The target is bacterial NADH dehydrogenase subunit E.

Target sequence: MVELCVCIGSSCHIKGSFGVIQAFKQHIEEKSLQDKINFKSSFCMKQCSNAGVAVSVDNVIHQVSPDKAGEFFTAQVMPKV

Starting nanobody, numbered sequentially along the chain: EVQLVESGGRLVRTGGSLRLSCAASGRTDSILIVGWFRQAPGKEREVVAAILWSSGLEWHADFVKGRFTISRDNAKNTVYLQMNSLKPEDTAVYYCAAVSLTPSGILYIYWGQGTQVTVSS

The two are predicted to dock like this:
Amino acid sequence: MVELCVCIGSSCHIKGSFGVIQAFKQHIEEKSLQDKINFKSSFCMKQCSNAGVAVSVDNVIHQVSPDKAGEFFTAQVMPKV
Amino acid sequence: EVQLVESGGRLVRTGGSLRLSCAASGRTDSILIVGWFRQAPGKEREVVAAILWSSGLEWHADFVKGRFTISRDNAKNTVYLQMNSLKPEDTAVYYCAAVSLTPSGILYIYWGQGTQVTVSS
């Protein structure tokens, strides 16, 4: 099971974390991945001075913008499913 | 569970203004983020604005460029979207959505029914 976590702390909120959350949830539902992905949020991922929303895929931290969340899901999450 | 009810969608002219409301009820103490999304015919649902419930910190998508403002009523479980300088491309069903988390961090998203906004030329 893939662990997918999106940061919802204040600094990620102002970078658009809700858009990333919705895009990921939509992909999970459309592809029926509920049994393969553990989708969570957290308030802190210890990622200061980052340009995008902090996202963890199996404990590896990435930076994701809302407008690229779908591309990220396809490139970084789907291969591990 | 959280229930969300949108209101305020209607037909307006280009350049006009409109205010949408989202009333939250149920387990509203569990809400962390409330936001507005929109979906135009044949397009994917896209985030418009969001507000962090505890602090009131706002976020707005670049495509609304200061034309839209999310806000909340401090005394009520109500979130607003003020839409100014409306354009035909803003025509969509607008949805209110809320994020809540369990203590273990499991994410739930609650959606309203949607309210239609139509901007005529």
């Amino acid at each position: 099971m893939v662990e997918l976590c999106v940061c919802i702390g204040s600094s990620c909120h102002i970078k658009g974390s809700f858009g990333v959350i919705q895009a990921f949830k939509q992909h999970i539902e459309e592809k029926s991945l509920q049994d393969k992905i553990n989708f969570k949020s957290s308030f802190c991922m210890k990622q200061c001075s980052n340009a995008g929303v902090a996202v963890s895929v199996d404990n590896v931290i990435h930076q994701v913008s809302p407008d690229k969340a779908g591309e990220f899901f396809t490139a970084q999450v789907m291969p591990k499913v | 569970e959280v229930q969300l009810v949108e209101s305020g969608g209607r037909l307006v002219r280009t350049g006009g203004s409109l205010r949408l409301s989202c009333a939250a009820s149920g387990r509203t103490d569990s809400i962390l983020i409330v936001g507005w999304f929109r979906q135009a015919p044949g397009k994917e649902r896209e985030v418009v604005a969001a507000i962090l419930w505890s602090s009131g910190l706002e976020w707005h998508a670049d495509f609304v460029k200061g034309r839209f403002t999310i806000s909340r009523d401090n005394a009520k479980n109500t979130v607003y979207l003020q839409m100014n300088s409306l354009k035909p491309e803003d025509t969509a069903v607008y949805y209110c959505a809320a994020v809540s988390l369990t203590p273990s961090g499991i994410l739930y998203i609650y959606w309203g029914q949607g309210t239609q906004v139509t901007v005529s030329s």

All structures and binding effects here are model predictions, so experiments might show something different.

What is the predicted effect on binding of L to Y at position 101 and G to F at position 105, where the binder's L101 touches target I8, S41 and F43 and its G105 shares a backbone hydrogen bond with S41?

Negative. The mutant cannot be placed reliably on the target. Two new aromatic rings may crowd this stretch of the CDR3 loop, though neither can be blamed alone.

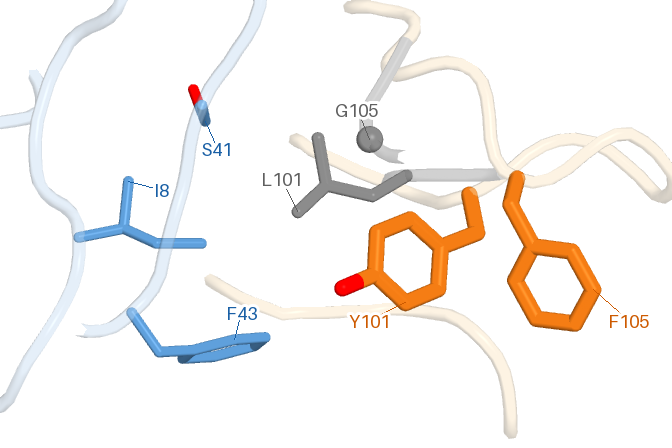
G to F at position 105 and L to Y at position 101, overlaid on the earlier pose, with old side chains gray, new ones orange and target I8, S41 and F43 blue. Here and below, any dashes link polar atoms that lie close in one sampled model; the text counts only contacts that most of the models share.

After I to L at position 109, where the CDR3 isoleucine rests on target I21 and K25, how well does the nanobody bind?

Probably about as well as before, so I109 stays. Leucine meets F18 and Q22 on the same target helix, apparently trading one set of contacts for a comparable one.

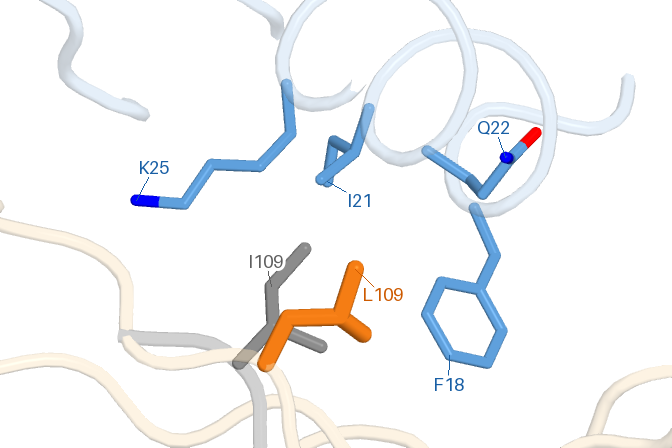
I to L at position 109, beside target F18, I21, Q22 and K25.

Binder L52 and L57 in CDR2 touch target S10 and H13, L57 also reaches I14, and L101 meets I8, S41 and F43. Is it favourable or unfavourable to combine L to T at position 52, L to Y at position 57 and L to V at position 101?

Neither; the prediction is neutral, and the leucines stay. T52 keeps H13, Y57 keeps S10 and a backbone hydrogen bond to H13, and V101 only grazes I8 and S41. Some of this packing seems dispensable.

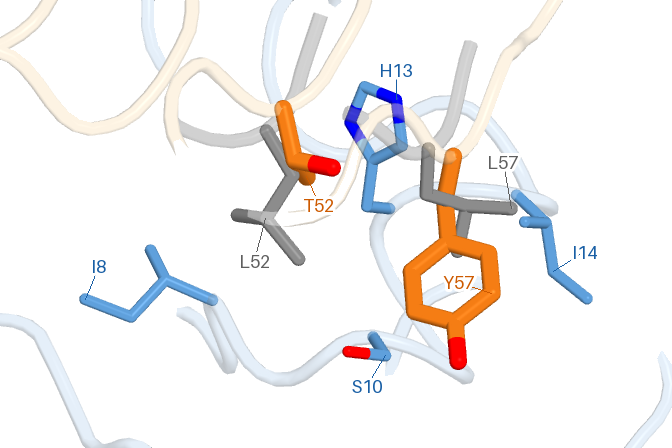
L to Y at position 57 and L to T at position 52, near target I8, S10, H13 and I14.

Binder L32 lies against target F43, E58 brushes H13 and I14, and I109 contacts I21 and K25. Do L to H at position 32, E to R at position 58 and I to V at position 109 make a weaker binder?

No, predicted binding is essentially unchanged, and none is kept. H32 adds target I8, R58 stays peripheral, V109 only skims the helix, and binder L107 picks up target K40. Small gains and losses may cancel.

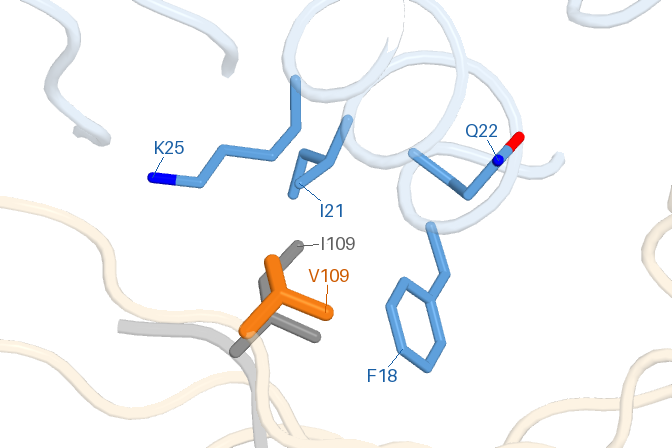
I to V at position 109, with target F18, I21, Q22 and K25.

Binder W59 covers target I14, K15 and G16, while A97 and V99 meet target F18. Is a mutant with W to F at position 59, A to Y at position 97 and V to L at position 99 expected to keep, gain or lose binding?

It is likely to lose a great deal, and no dependable bound structure emerges. A smaller ring at 59 or crowding around F18 could be responsible.

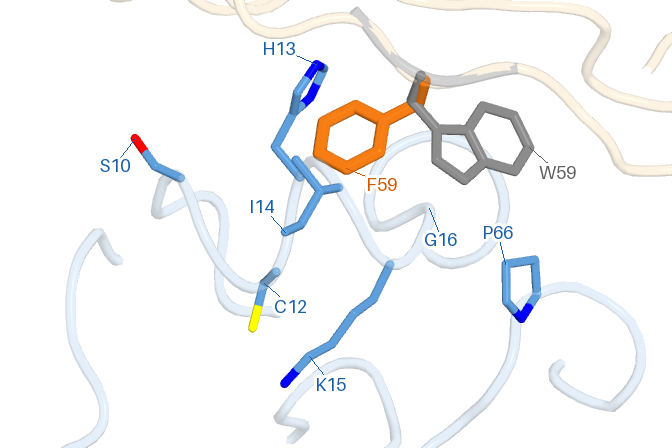
W to F at position 59, overlaid on the earlier pose near target I14, K15 and G16.

What is the modelled effect of A to M at position 50 and W to Y at position 59, where the CDR2 alanine touches target F18 and the tryptophan spans I14 to G16?

Negative, and the mutant's placement is uncertain. Methionine may be too long for the space beside F18, or tyrosine may cover too little of the surface under tryptophan's double ring.

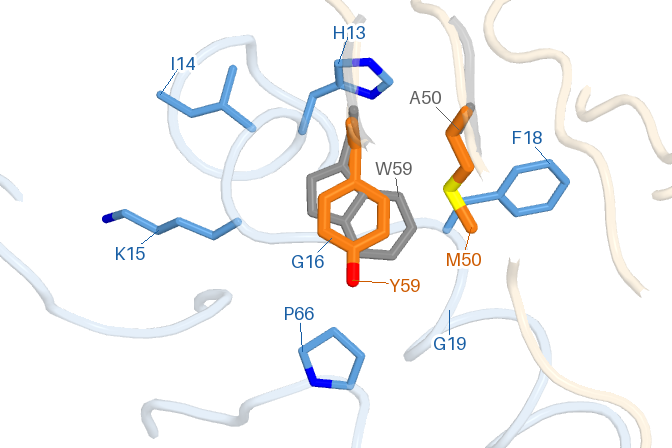
W to Y at position 59 and A to M at position 50, overlaid on the earlier pose by target I14, K15, G16 and F18.

After L to T at position 57, where leucine contacts target S10, H13 and I14, how well does the nanobody bind?

About as well as before, the model predicts, so L57 stays. T57 loses S10 and I14 but still touches H13 and hydrogen-bonds to it through the backbone. That bond needs no particular side chain, which may explain the tolerance.

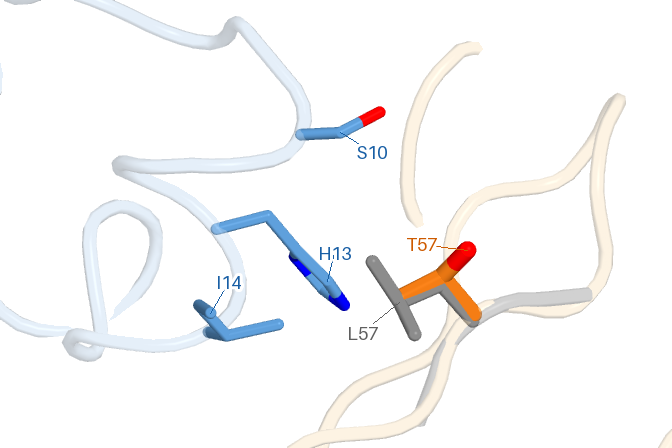
L to T at position 57, beside target S10, H13 and I14.

Binder L52 sits on target S10 and H13, and W59 on I14 to G16. Is L to H at position 52 with W to G at position 59 favourable or unfavourable?

Unfavourable in the prediction, which gives no trustworthy complex. Glycine removes the whole tryptophan side chain, a plausible cause, although histidine may contribute.

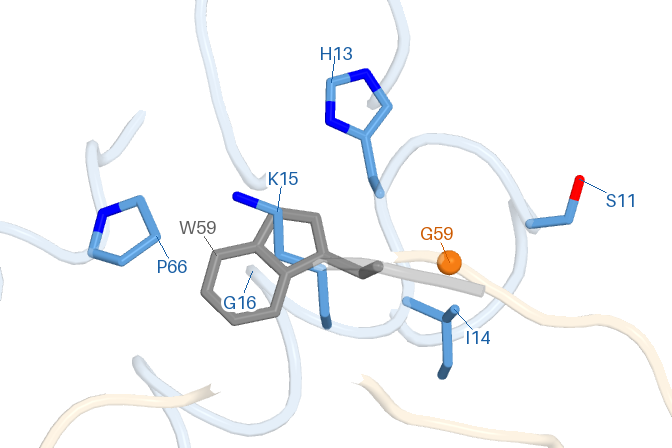
W to G at position 59, near target H13, I14, K15, G16 and P66.

Does L to Y at position 32, where the CDR1 leucine touches target F43, make a weaker binder?

No, a stronger one by prediction, and this mutant becomes the working design. Y32 keeps F43, packs against target I8 and hydrogen-bonds to the I8 backbone. Elsewhere, binder G105 gains a backbone hydrogen bond to target S41, and L52 loses S10. Tyrosine probably suits this spot by offering a ring to the hydrophobic side chains and a hydroxyl to the backbone.

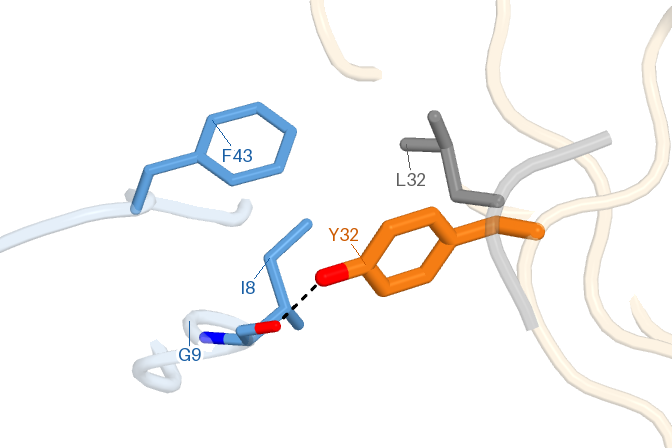
L to Y at position 32, with target I8, G9 and F43.

Binder L52 now touches target H13, A97 meets F18, and L107 lies on I21, F39 and S41 with a backbone hydrogen bond to K25. Should we expect L to S at position 52, A to Y at position 97 and L to Y at position 107 to keep, gain or lose binding?

A large loss is likely, with no convincing fit to the target. Tyrosine at 97 again accompanies a steep drop, suggesting little room beside F18, though other mutations are present both times.

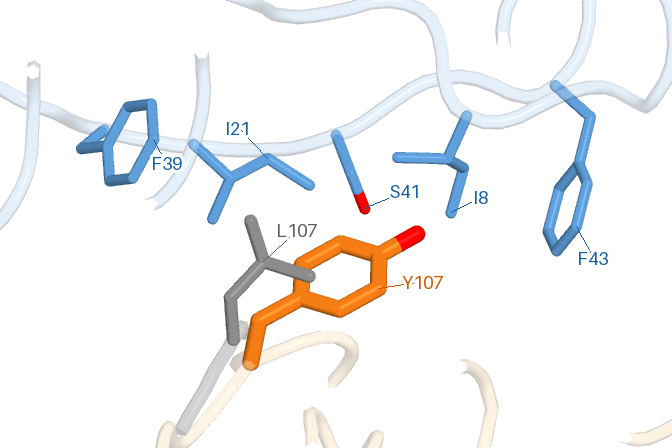
L to Y at position 107, overlaid on the earlier pose near target I21, F39 and S41.

Binder A50 and V99 touch target F18, and the G105 backbone bonds to target S41. What is the computed effect of A to T at position 50, V to L at position 99 and G to L at position 105?

Positive, and all three enter the working design. T50 keeps F18, L99 reaches both F18 and I21, and L105 adds F43 while retaining the S41 bond. Nearby contacts shift too, with binder V47 gaining target P66. Extra hydrophobic coverage by the leucines is a plausible reason, but no single mutation can take the credit.

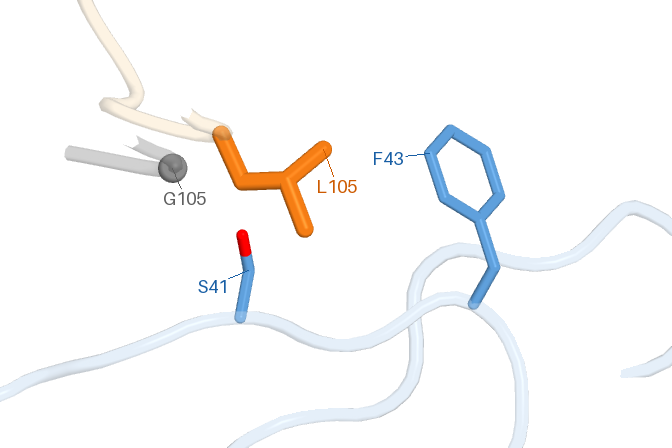
G to L at position 105, beside target S41 and F43.

Binder G35 grazes target F18, L57 contacts H13 and I14, and I109 lies along F18, Q22 and K25. After G to D at position 35, L to F at position 57 and I to N at position 109, how well does the nanobody bind?

Probably far less well, and the model settles on no clear arrangement. Aspartate and asparagine bring charge and polarity near the F18 ring, which likely cannot repay the cost of taking them out of water.

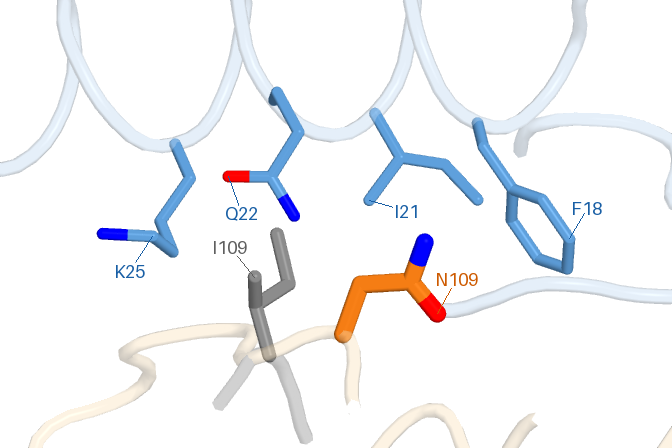
I to N at position 109, near target F18, I21, Q22 and K25.

Is T to E at position 50, where threonine rests against target F18, favourable or unfavourable?

Strongly unfavourable, by prediction. Yet E50 touches target G16 and F18 and hydrogen-bonds to H13 and the backbone of F18 and G19, while binder W59 gains a bond to the target's I14 backbone. Burying a charge probably costs more than these bonds return.

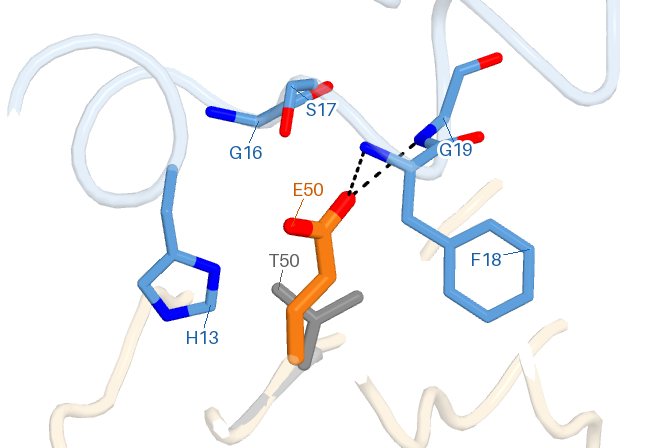
T to E at position 50, among target H13, G16, F18 and G19.

Binder T50 touches target F18, and L101 touches I8 and F43. Do T to A at position 50 and L to I at position 101 make a weaker binder?

No, the model expects a stronger one, and both join the working design. A50 still meets F18, while I101 keeps only I8, so the contacts do not explain the gain. Alanine may suit the nonpolar surroundings better, or isoleucine may steady the loop.

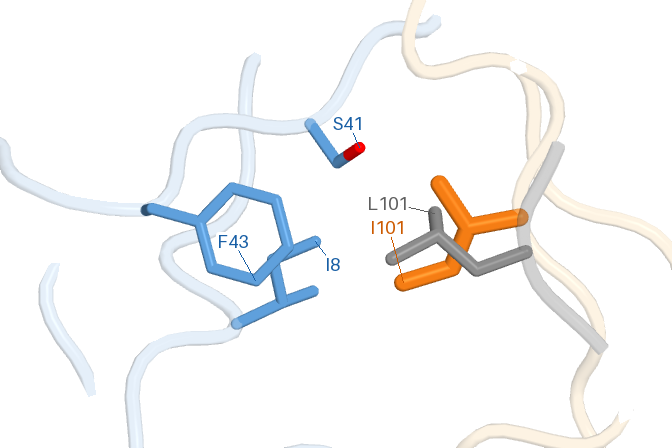
L to I at position 101, with target I8, S41 and F43.

Binder Y32 packs against target I8 and F43 and bonds to the I8 backbone, while L105 contacts S41 and F43. Are Y to H at position 32 and L to Y at position 105 expected to keep, gain or lose binding?

They are likely to lose binding. H32 keeps the hydrogen bond and F43 but no longer packs against I8. Y105 keeps F43 and adds a backbone bond to S41, but loses its packing there. The lost packing may outweigh the added bond.

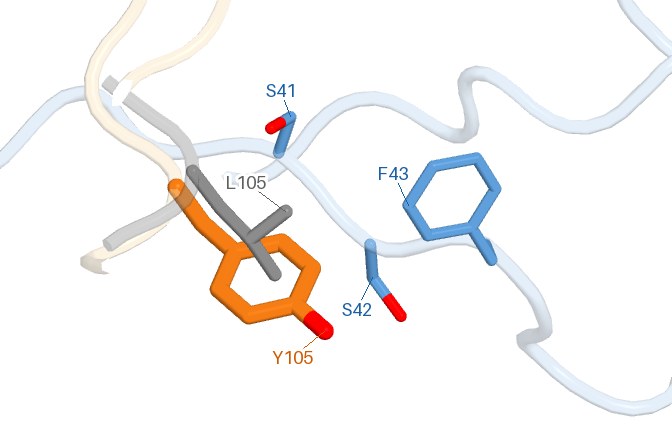
L to Y at position 105, beside target S41, S42 and F43.

Binder I33 touches target F18, L52 meets S10 and H13, and I109 contacts F18, Q22 and K25. What is the predicted effect of I to W at position 33, L to Q at position 52 and I to Y at position 109?

Strongly negative. W33 spreads across target I8, H13, S17, F18 and I21, Q52 hydrogen-bonds to S10, and Y109 bonds to the backbone of F18 and Q22. However, binder A97, I101 and L107 lose target F18, I8 and F39 respectively. The larger rings may prise the existing fit apart.

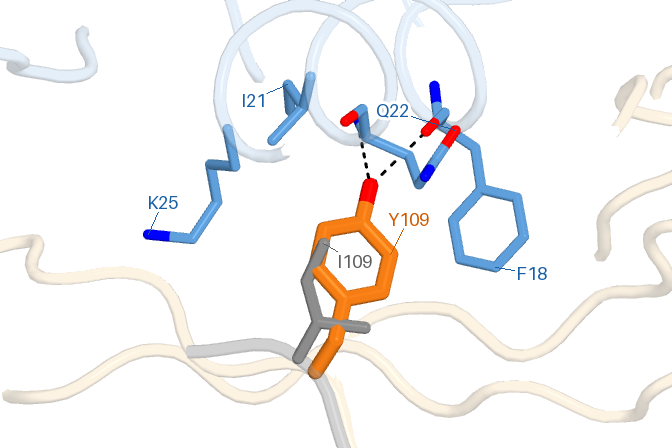
I to Y at position 109, along target F18, I21, Q22 and K25.

After G to K at position 35, where the CDR1 glycine only just reaches target F18, how well does the nanobody bind?

Probably far less well, and its position on the target is unresolved. Glycine may be leaving room for F18 that a long, charged side chain would take away.

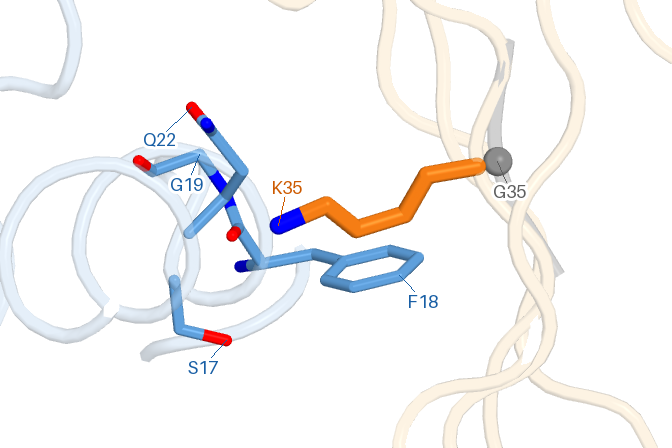
G to K at position 35, overlaid on the earlier pose near target S17, F18, G19 and Q22.

Which design comes out best overall?

It carries L to Y at position 32, V to L at position 99, L to I at position 101 and G to L at position 105, with position 50 back at alanine. It is predicted to bind far better than the start, and its interface is modelled with confidence.

Final sequence: EVQLVESGGRLVRTGGSLRLSCAASGRTDSIYIVGWFRQAPGKEREVVAAILWSSGLEWHADFVKGRFTISRDNAKNTVYLQMNSLKPEDTAVYYCAALSITPSLILYIYWGQGTQVTVSS

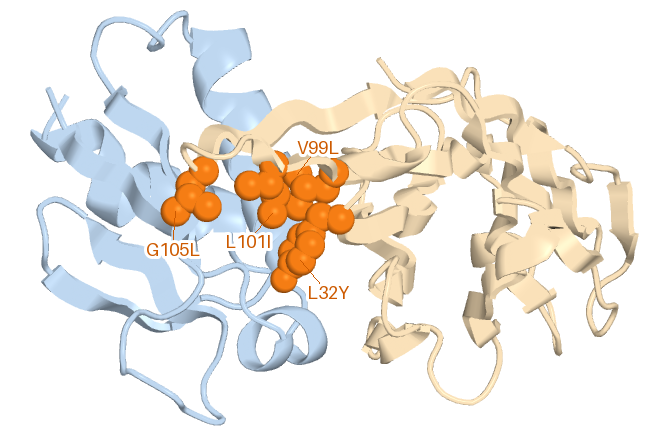
The final complex, with the target pale blue, the binder pale orange and side chains that differ from the start as orange spheres.

What does this target want from a binder?

The predictions favour a close, nonpolar pocket around target F18, lined by binder I33, F37, L99 and I109, with small residues at 35, 50 and 97. At target I8 and F43 they favour tyrosine at 32, the only gain traced to a single mutation, accompanied by aliphatic I101 and L105. Binder L107 covers target I21 and F39, and the broad W59 ring covers H13 to G16 and P66. Every mutant replacing W59 fares worse, though always alongside other mutations. Position 57 seems more forgiving.

The predictions argue most clearly against charged residues at 35 and 50. Combined mutants also cast doubt on aromatic rings at 33, 97, 101, 105, 107 and 109. Added contacts and hydrogen bonds appear to help only when they bury no charge and preserve most of the surrounding packing.